# Tuning a minibinder against a nuclear transport factor 2 family protein

An arginine on a β-strand was the landmark of this site, offering a binder both a backbone to pair with and a positive charge. It belonged to the target, a nuclear transport factor 2 family protein from Pseudomonadota, and lay between a proline-containing loop and a helix.

Target sequence: MNLRNWISGLLVSISLGAAAQEPTMDLEKQVADHERAFARTMADRDAAAFAEFVSTEGVFLSGPGRLVGREAVVAAWGPYFEGETPPFSWEPETVVVLESGSLALSTGPVLDPEGNKVAIFTTTWRQEEPGVWRVVFDRGNKACGE

Starting binder, 75 residues: MLTPEEVLEVLRENGVDVSDELEDFILNVLKGGEEYKDPGTLTLEFYDEKRDEDIEIKIDYEPDEGFSVKEIRIR

Co-folded model of the target and the binder:
């Protein structure tokens, strides 16, 4: 019974025990990788891929207002994908995942095409399916705290 | 159906103080929406500090026909 599973099932059980130490650390890397992939859509000029990272109920704080829902976000961000040169880039510097694994906060620098830090982004990711994260909140603040 | 500029006029007629900054914000969203082929509803929210008002705007978009203002809520 358990002896026949000890080659595969017992090793999986032992691995699961070790995985108890990894859940938050693995999730932080998972979210950071999602954030990097999200940022790569801008570098790749791929507006359709960008939209797929945004939750259907996602909200972006943008200038004087809020873009409520994926449709408004995609509409507002569309112009940023025009042309061959991305107007900005970003990468995660800090990622924090809730103990439940349901939500994560990602923050880091936003760079202009010359490589100058022009803002700090803050993105809230929600795990909508195991291993599948989508942006539910996003904000970019000027580096001097605007 | 309305053009983006006509949407702004509807907002003004309905009590929204459309500053230059808000005008740019709204026009950017609506012009971006014109590039997409699927119908949808664009929901925008902002706070008017001078009037201490929260404003929610819902705008329907139909490809090849334009925009219509579905809802303006001032709280």
């Amino acid at each position: 019974m358990n002896l026949r599973n000890w080659i595969s099932g017992l090793l999986v059980s032992i691995s699961l025990g070790a995985a108890a130490q990894e859940p938050t650390m693995d999730l932080e890397k998972q979210v950071a990788d999602h954030e990097r992939a999200f940022a790569r859509t801008m570098a790749d000029r791929d507006a359709a891929a960008f939209a797929e990272f945004v939750s259907t109920e996602g909200v972006f704080l943008s200038g004087p207002g809020r873009l409520v829902g994926r449709e408004a976000v995609v509409a507002a961000w569309g112009p940023y994908f025009e042309g061959e040169t991305p107007p900005f880039s970003w990468e995660p510097e800090t990622v924090v995942v809730l103990e439940s694994g349901s939500l994560a906060l990602s923050t880091g620098p936003v760079l202009d095409p010359e490589g100058n830090k022009v803002a700090i982004f803050t993105t809230t990711w929600r795990q909508e399916e195991p291993g599948v994260w989508r942006v539910v909140f996003d904000r970019g603040n000027k580096a001097c705290g605007e | 159906m309305l053009t983006p500029e006509e949407v702004l006029e509807v907002l003004r007629e309905n009590g929204v103080d459309v500053s230059d900054e808000l005008e740019d914000f709204i026009l950017n969203v609506l012009k971006g929406g014109e590039e997409y082929k699927d119908p949808g509803t664009l929901t925008l929210e902002f706070y008017d500090e001078k009037r201490d008002e929260d404003i929610e705007i819902k705008i329907d978009y139909e490809p090849d026909e334009g925009f219509s203002v579905k809802e303006i809520r001032i709280r």

All structures and outcomes here came from comparing computed models, and none was measured.

In the starting model, Thr43 and Glu45 in the binder's first strand made backbone hydrogen bonds with target Val68 and Arg66, while its second helix lay across the neighbouring surface. Each step mutated the best design so far, called the parent sequence.

## Step 1: N28I and T41Y

Binder Asn28, in the second helix, grazed target Ala76, and Thr41, in the first strand, hydrogen-bonded through its backbone to target Glu71. With both replaced, the modelled interface deteriorated sharply, and the binder could not be placed reliably. The large tyrosine may have disturbed the strand, but neither mutation was tested alone.

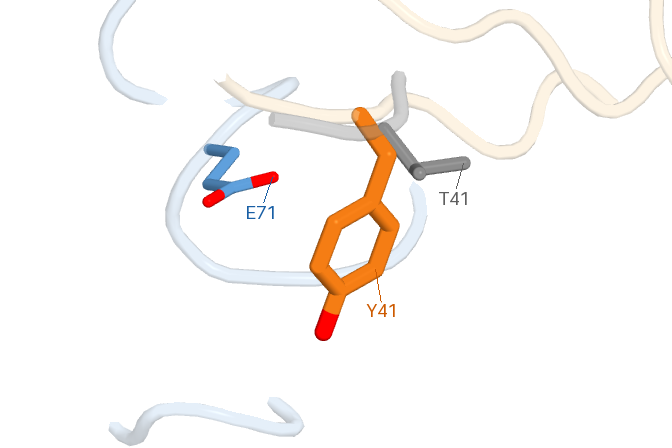
T41Y laid onto the parent's pose near target Glu71, with the old side chain gray, the new one orange and the target's residues blue. Throughout, dashed lines are the polar contacts of just the one model drawn; a bond that most other predictions lack is treated as absent in the text.

## Step 2: T41W

Tryptophan alone now replaced binder Thr41, the hydrogen-bond partner of target Glu71. The variant was predicted to bind far worse. Trp41 only brushed Glu71, and the backbone bond was gone. Threonine is compact and favours strands, so a bulky aromatic may have fitted poorly here, which would also agree with step 1.

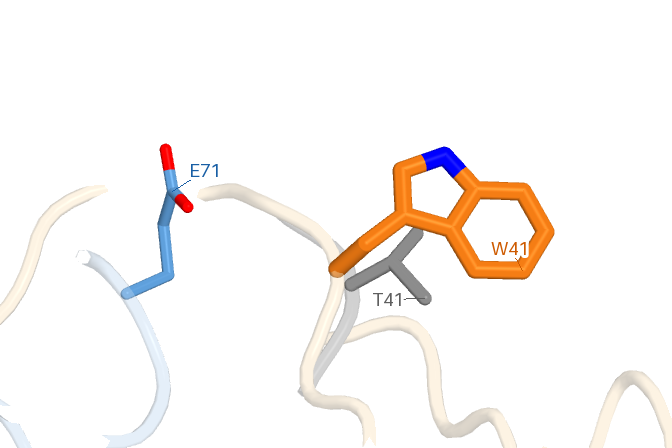
T41W beside target Glu71.

## Step 3: F25Q and G32L

In the binder's second helix, Phe25 rested against target Ser62, Pro64, Gly65 and Leu67, while Gly32 just reached target Ala75. The pair of mutations was predicted to be strongly deleterious, and no dependable binding mode emerged. Polar glutamine was probably a poor substitute for the ring, though the leucine could have been enough to cause the loss.

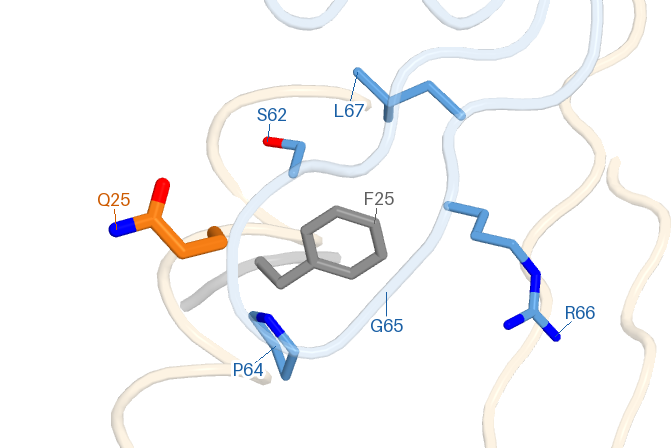
F25Q laid onto the parent's pose, with target Ser62, Pro64, Gly65, Arg66 and Leu67.

## Step 4: E21H

Binder Glu21, earlier in the same helix, leaned on target Pro64 and was changed to histidine. This was predicted to destabilize the complex severely, leaving the binder's position uncertain. A rigid imidazole may have suited the spot less than a flexible, helix-friendly glutamate, but the original contact hardly explained so large an effect.

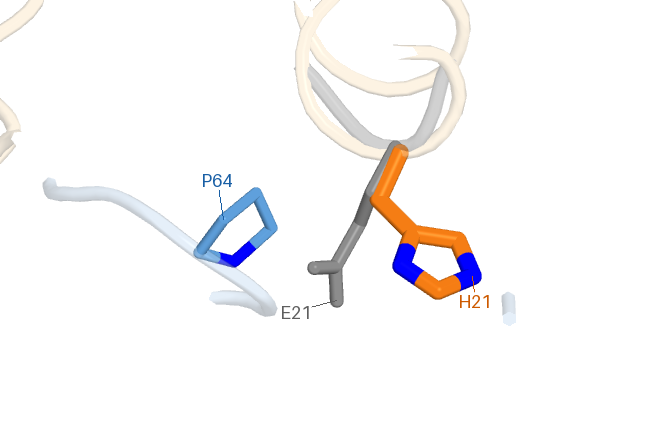
E21H next to target Pro64.

## Step 5: G32L

The leucine from step 3 was introduced alone at binder Gly32, which had made glancing contact with target Ala75. The modelled interface deteriorated greatly, with no trustworthy placement of the binder. Glycine lets helices approach closely, and leucine probably needed more room than was available. Since this mutation sufficed for a large loss, the cost of F25Q remained unknown.

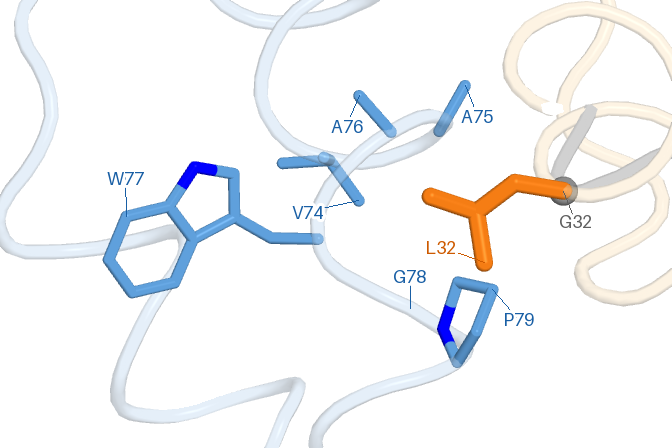
G32L laid onto the parent's pose, facing target residues Val74 to Pro79.

## Step 6: L42A and E45S

Two side chains on the binder's strand were shortened. Leu42 had lain against target Glu71, and Glu45 had contacted target Val68 and formed a salt bridge with target Arg66. The double mutant was predicted to bind much worse and had no reliable docked arrangement. Lost packing, lost charge pairing or both could have been responsible.

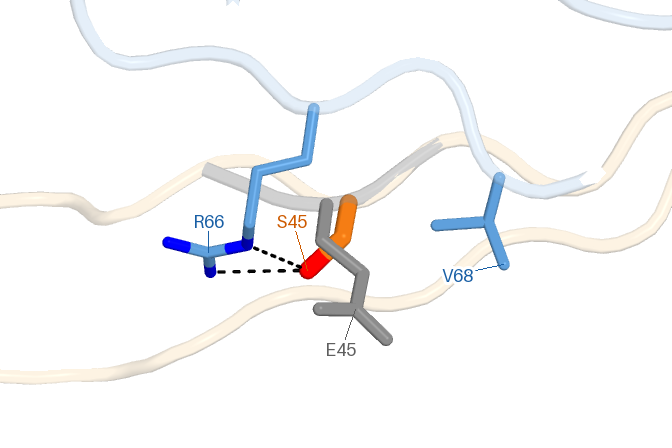
E45S with target Arg66 and Val68.

## Step 7: L44K

Lysine replaced binder Leu44, a strand residue in light contact with target Arg66, Leu67 and Ala72. The mutation was predicted to be highly deleterious, and the model gave no credible complex. Despite its faint contacts, the leucine may have occupied a sheltered, nonpolar space where a charge was costly to bury.

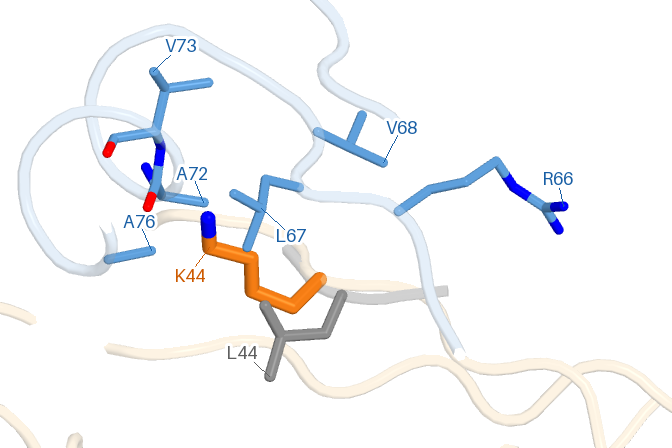
L44K laid onto the parent's pose, among target Arg66, Leu67, Val68, Ala72, Val73 and Ala76.

## Step 8: L42K

Binder Leu42, which sat against target Glu71, became lysine. The change was predicted to destabilize the complex greatly, and no new contacts could be assigned with confidence. An opposite charge nearby was evidently not enough. Together with step 6, this suggested that the position needed hydrophobic bulk, perhaps partly for the binder's own fold.

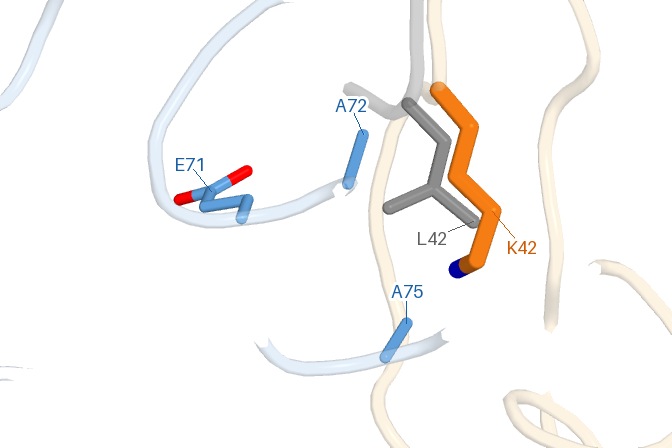
L42K near target Glu71, Ala72 and Ala75.

## Step 9: E21N and E45D

Both mutations shortened a binder glutamate: Glu21, beside target Pro64, and Glu45, salt-bridged to target Arg66. The variant was predicted to bind far worse, with its orientation unresolved. Aspartate kept the charge but has less reach and suits strands poorly, which may have mattered. However, position 21 had already been sensitive in step 4, so either mutation could have contributed.

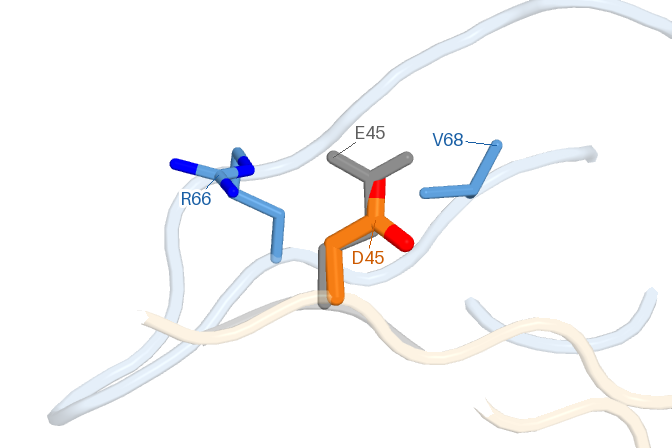
E45D with target Arg66 and Val68.

## Step 10: Y36H

Binder Tyr36, late in the second helix, touched target Val74 and Ala75 and hydrogen-bonded to the Val74 backbone. Swapping it for histidine was predicted to be neutral, and the parent sequence stayed unchanged. His36 kept the packing against Val74 but lost the hydrogen bond and the Ala75 contact. A smaller ring apparently served about as well in this background.

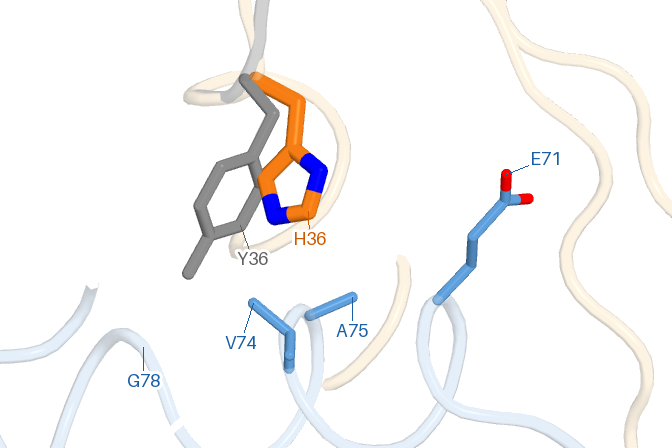
Y36H with target Glu71, Val74, Ala75 and Gly78.

## Step 11: G33A

Binder Gly33, in the second helix, skimmed target Ala75 and was changed to alanine. The modelled interface improved, and G33A entered the parent sequence. Ala33 still made only marginal contact with Ala75, so the contacts did not explain the gain. Alanine favours helices much more than glycine does and may have steadied this one.

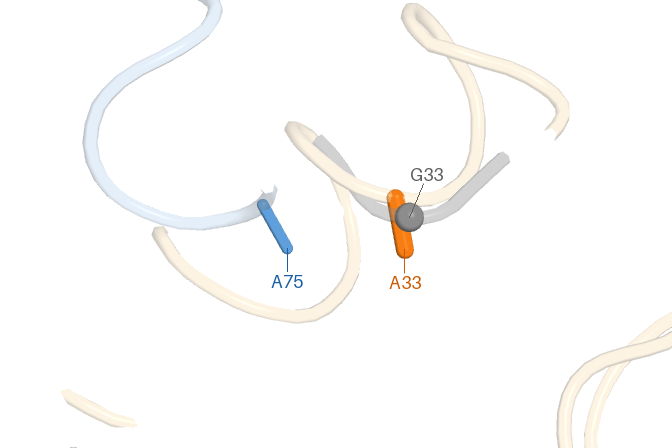
G33A beside target Ala75.

## Step 12: L44H and F46S

On the binder's strand, Leu44 lightly touched target Arg66, Leu67 and Ala72, and Phe46 grazed target Pro64, Gly65 and Arg66. Mutating both was predicted to be strongly deleterious, leaving no convincing binding geometry. Two nonpolar side chains had become more polar, probably weakening the packing around the strand. That fitted step 7, although the two effects could not be separated.

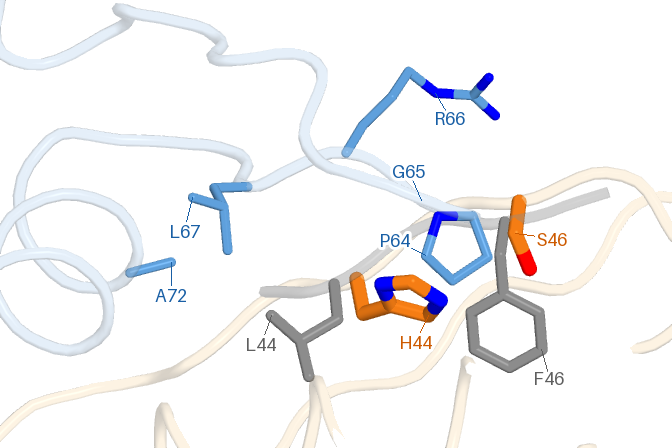
L44H and F46S laid onto the parent's pose, with target Pro64, Gly65, Arg66, Leu67 and Ala72.

## Step 13: F46E

Glutamate took the place of binder Phe46, at the fringe of target Pro64, Gly65 and Arg66. The modelled interface deteriorated severely, and the binder lacked a well-defined position. Despite the nearby arginine, the proline and glycine presumably offered a surface better suited to a ring than to a small or charged polar group.

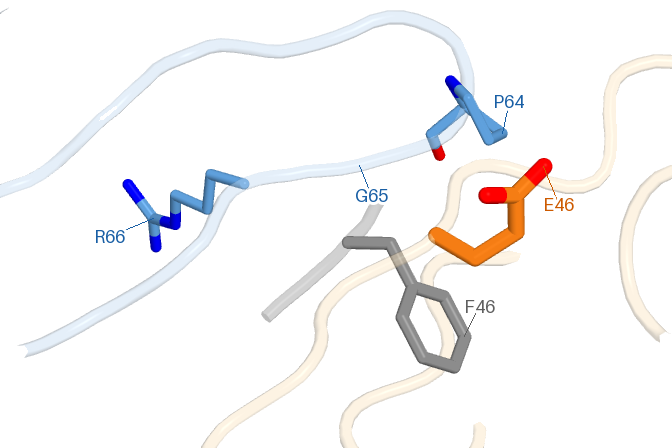
F46E with target Pro64, Gly65 and Arg66.

## Step 14: F46W

Binder Phe46, with the same faint contacts to target Pro64, Gly65 and Arg66, next became tryptophan. This variant was predicted to bind better and became the parent sequence, retaining G33A.

Trp46 settled against Pro64 and Gly65. Binder Tyr47 gained a backbone-to-backbone hydrogen bond with target Pro64, and binder Val29 met target Ala76. In exchange, binder Glu21 and Phe25 lost their packing against Pro64, and Phe25 also left target Ser62. The broader indole probably covered the proline and glycine more fully, helping the strand pairing to extend.

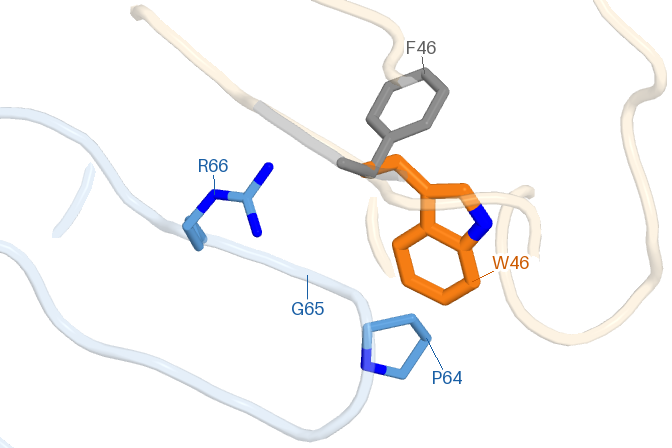
F46W with target Pro64, Gly65 and Arg66.

## Step 15: E35K and D38V

Binder Glu35, in the second helix, lay near the likewise negative target Glu82, while Asp38, in the following loop, had no persistent target contact. Together the mutations were predicted to stabilize the complex, and both joined the parent sequence.

Lys35 formed a salt bridge with Glu82, Val38 nestled against target Glu71 and Ala75, and binder Tyr36 gained a hydrogen bond to Glu82. Turning repulsion into attraction and adding nonpolar contact were both plausible causes, but neither was isolated.

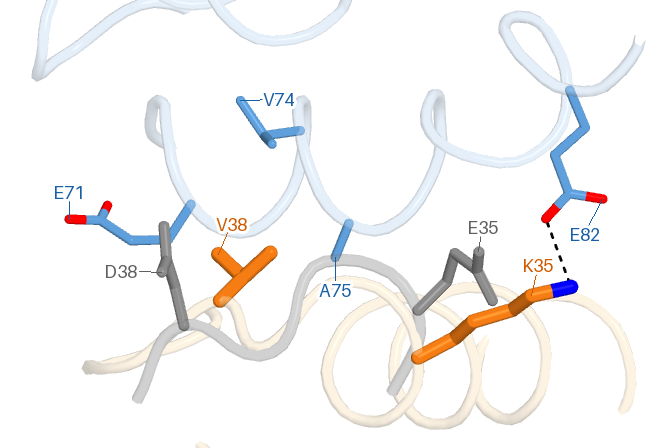
D38V and E35K with target Glu71, Val74, Ala75 and Glu82.

## Step 16: F25E and Y36K

By now binder Phe25 lay against target Gly65, Arg66 and Leu67. Binder Tyr36 contacted target Gly78, Pro79 and Glu82, hydrogen-bonding to Glu82 and the Gly78 backbone. With both mutated, the design was predicted to bind far worse and could not be docked with confidence. Charged, flexible side chains probably failed to replace the rings' packing, though the share of each was unknown.

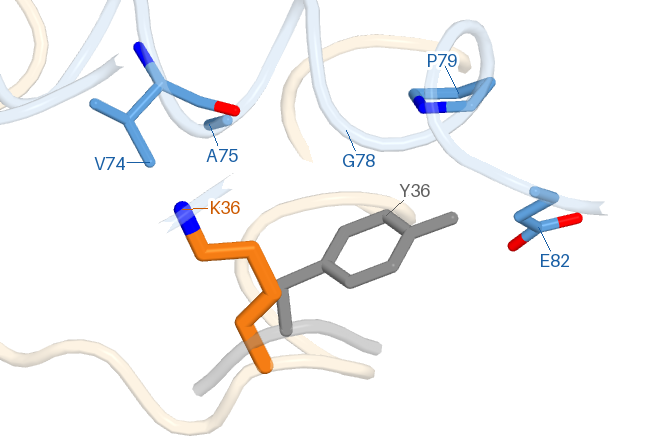
Y36K laid onto the parent's pose, with target Val74, Ala75, Gly78, Pro79 and Glu82.

## What the predictions favoured

The best design overall came from step 15 and carried G33A, E35K, D38V and F46W. Its interface was modelled with confidence, and it was predicted to bind far better than the start.

Final sequence: MLTPEEVLEVLRENGVDVSDELEDFILNVLKGAEKYKVPGTLTLEWYDEKRDEDIEIKIDYEPDEGFSVKEIRIR

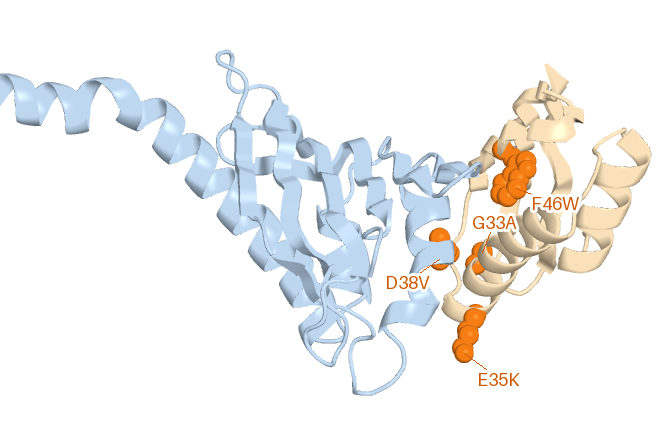
The whole final complex, with the target pale blue, the binder pale orange and the side chains that differ from the start as orange spheres.

The predictions favoured a binder strand that paired its backbone with the target's, joining binder Thr43, Glu45 and Tyr47 to target Val68, Arg66 and Pro64, respectively. Along that binder strand they preferred compact threonine at 41, leucines at 42 and 44, a glutamate at 45 that reached the target arginine, and a large aromatic at 46, where tryptophan outranked phenylalanine.

On the binder's helix and loop, the favoured design had Phe25 against the target strand, glycine at 32, alanine at 33 and a ring at 36. It also combined a positive charge at 35, facing target Glu82, with a small hydrophobic residue at 38. The changes to avoid were bulk at binder positions 32 and 41, lysine at 42 or 44, and glutamate at 46, even with an opposite charge nearby on the target. Every variant that replaced binder Glu21 or Phe25 was also predicted to bind far worse, although Phe25 was never mutated alone.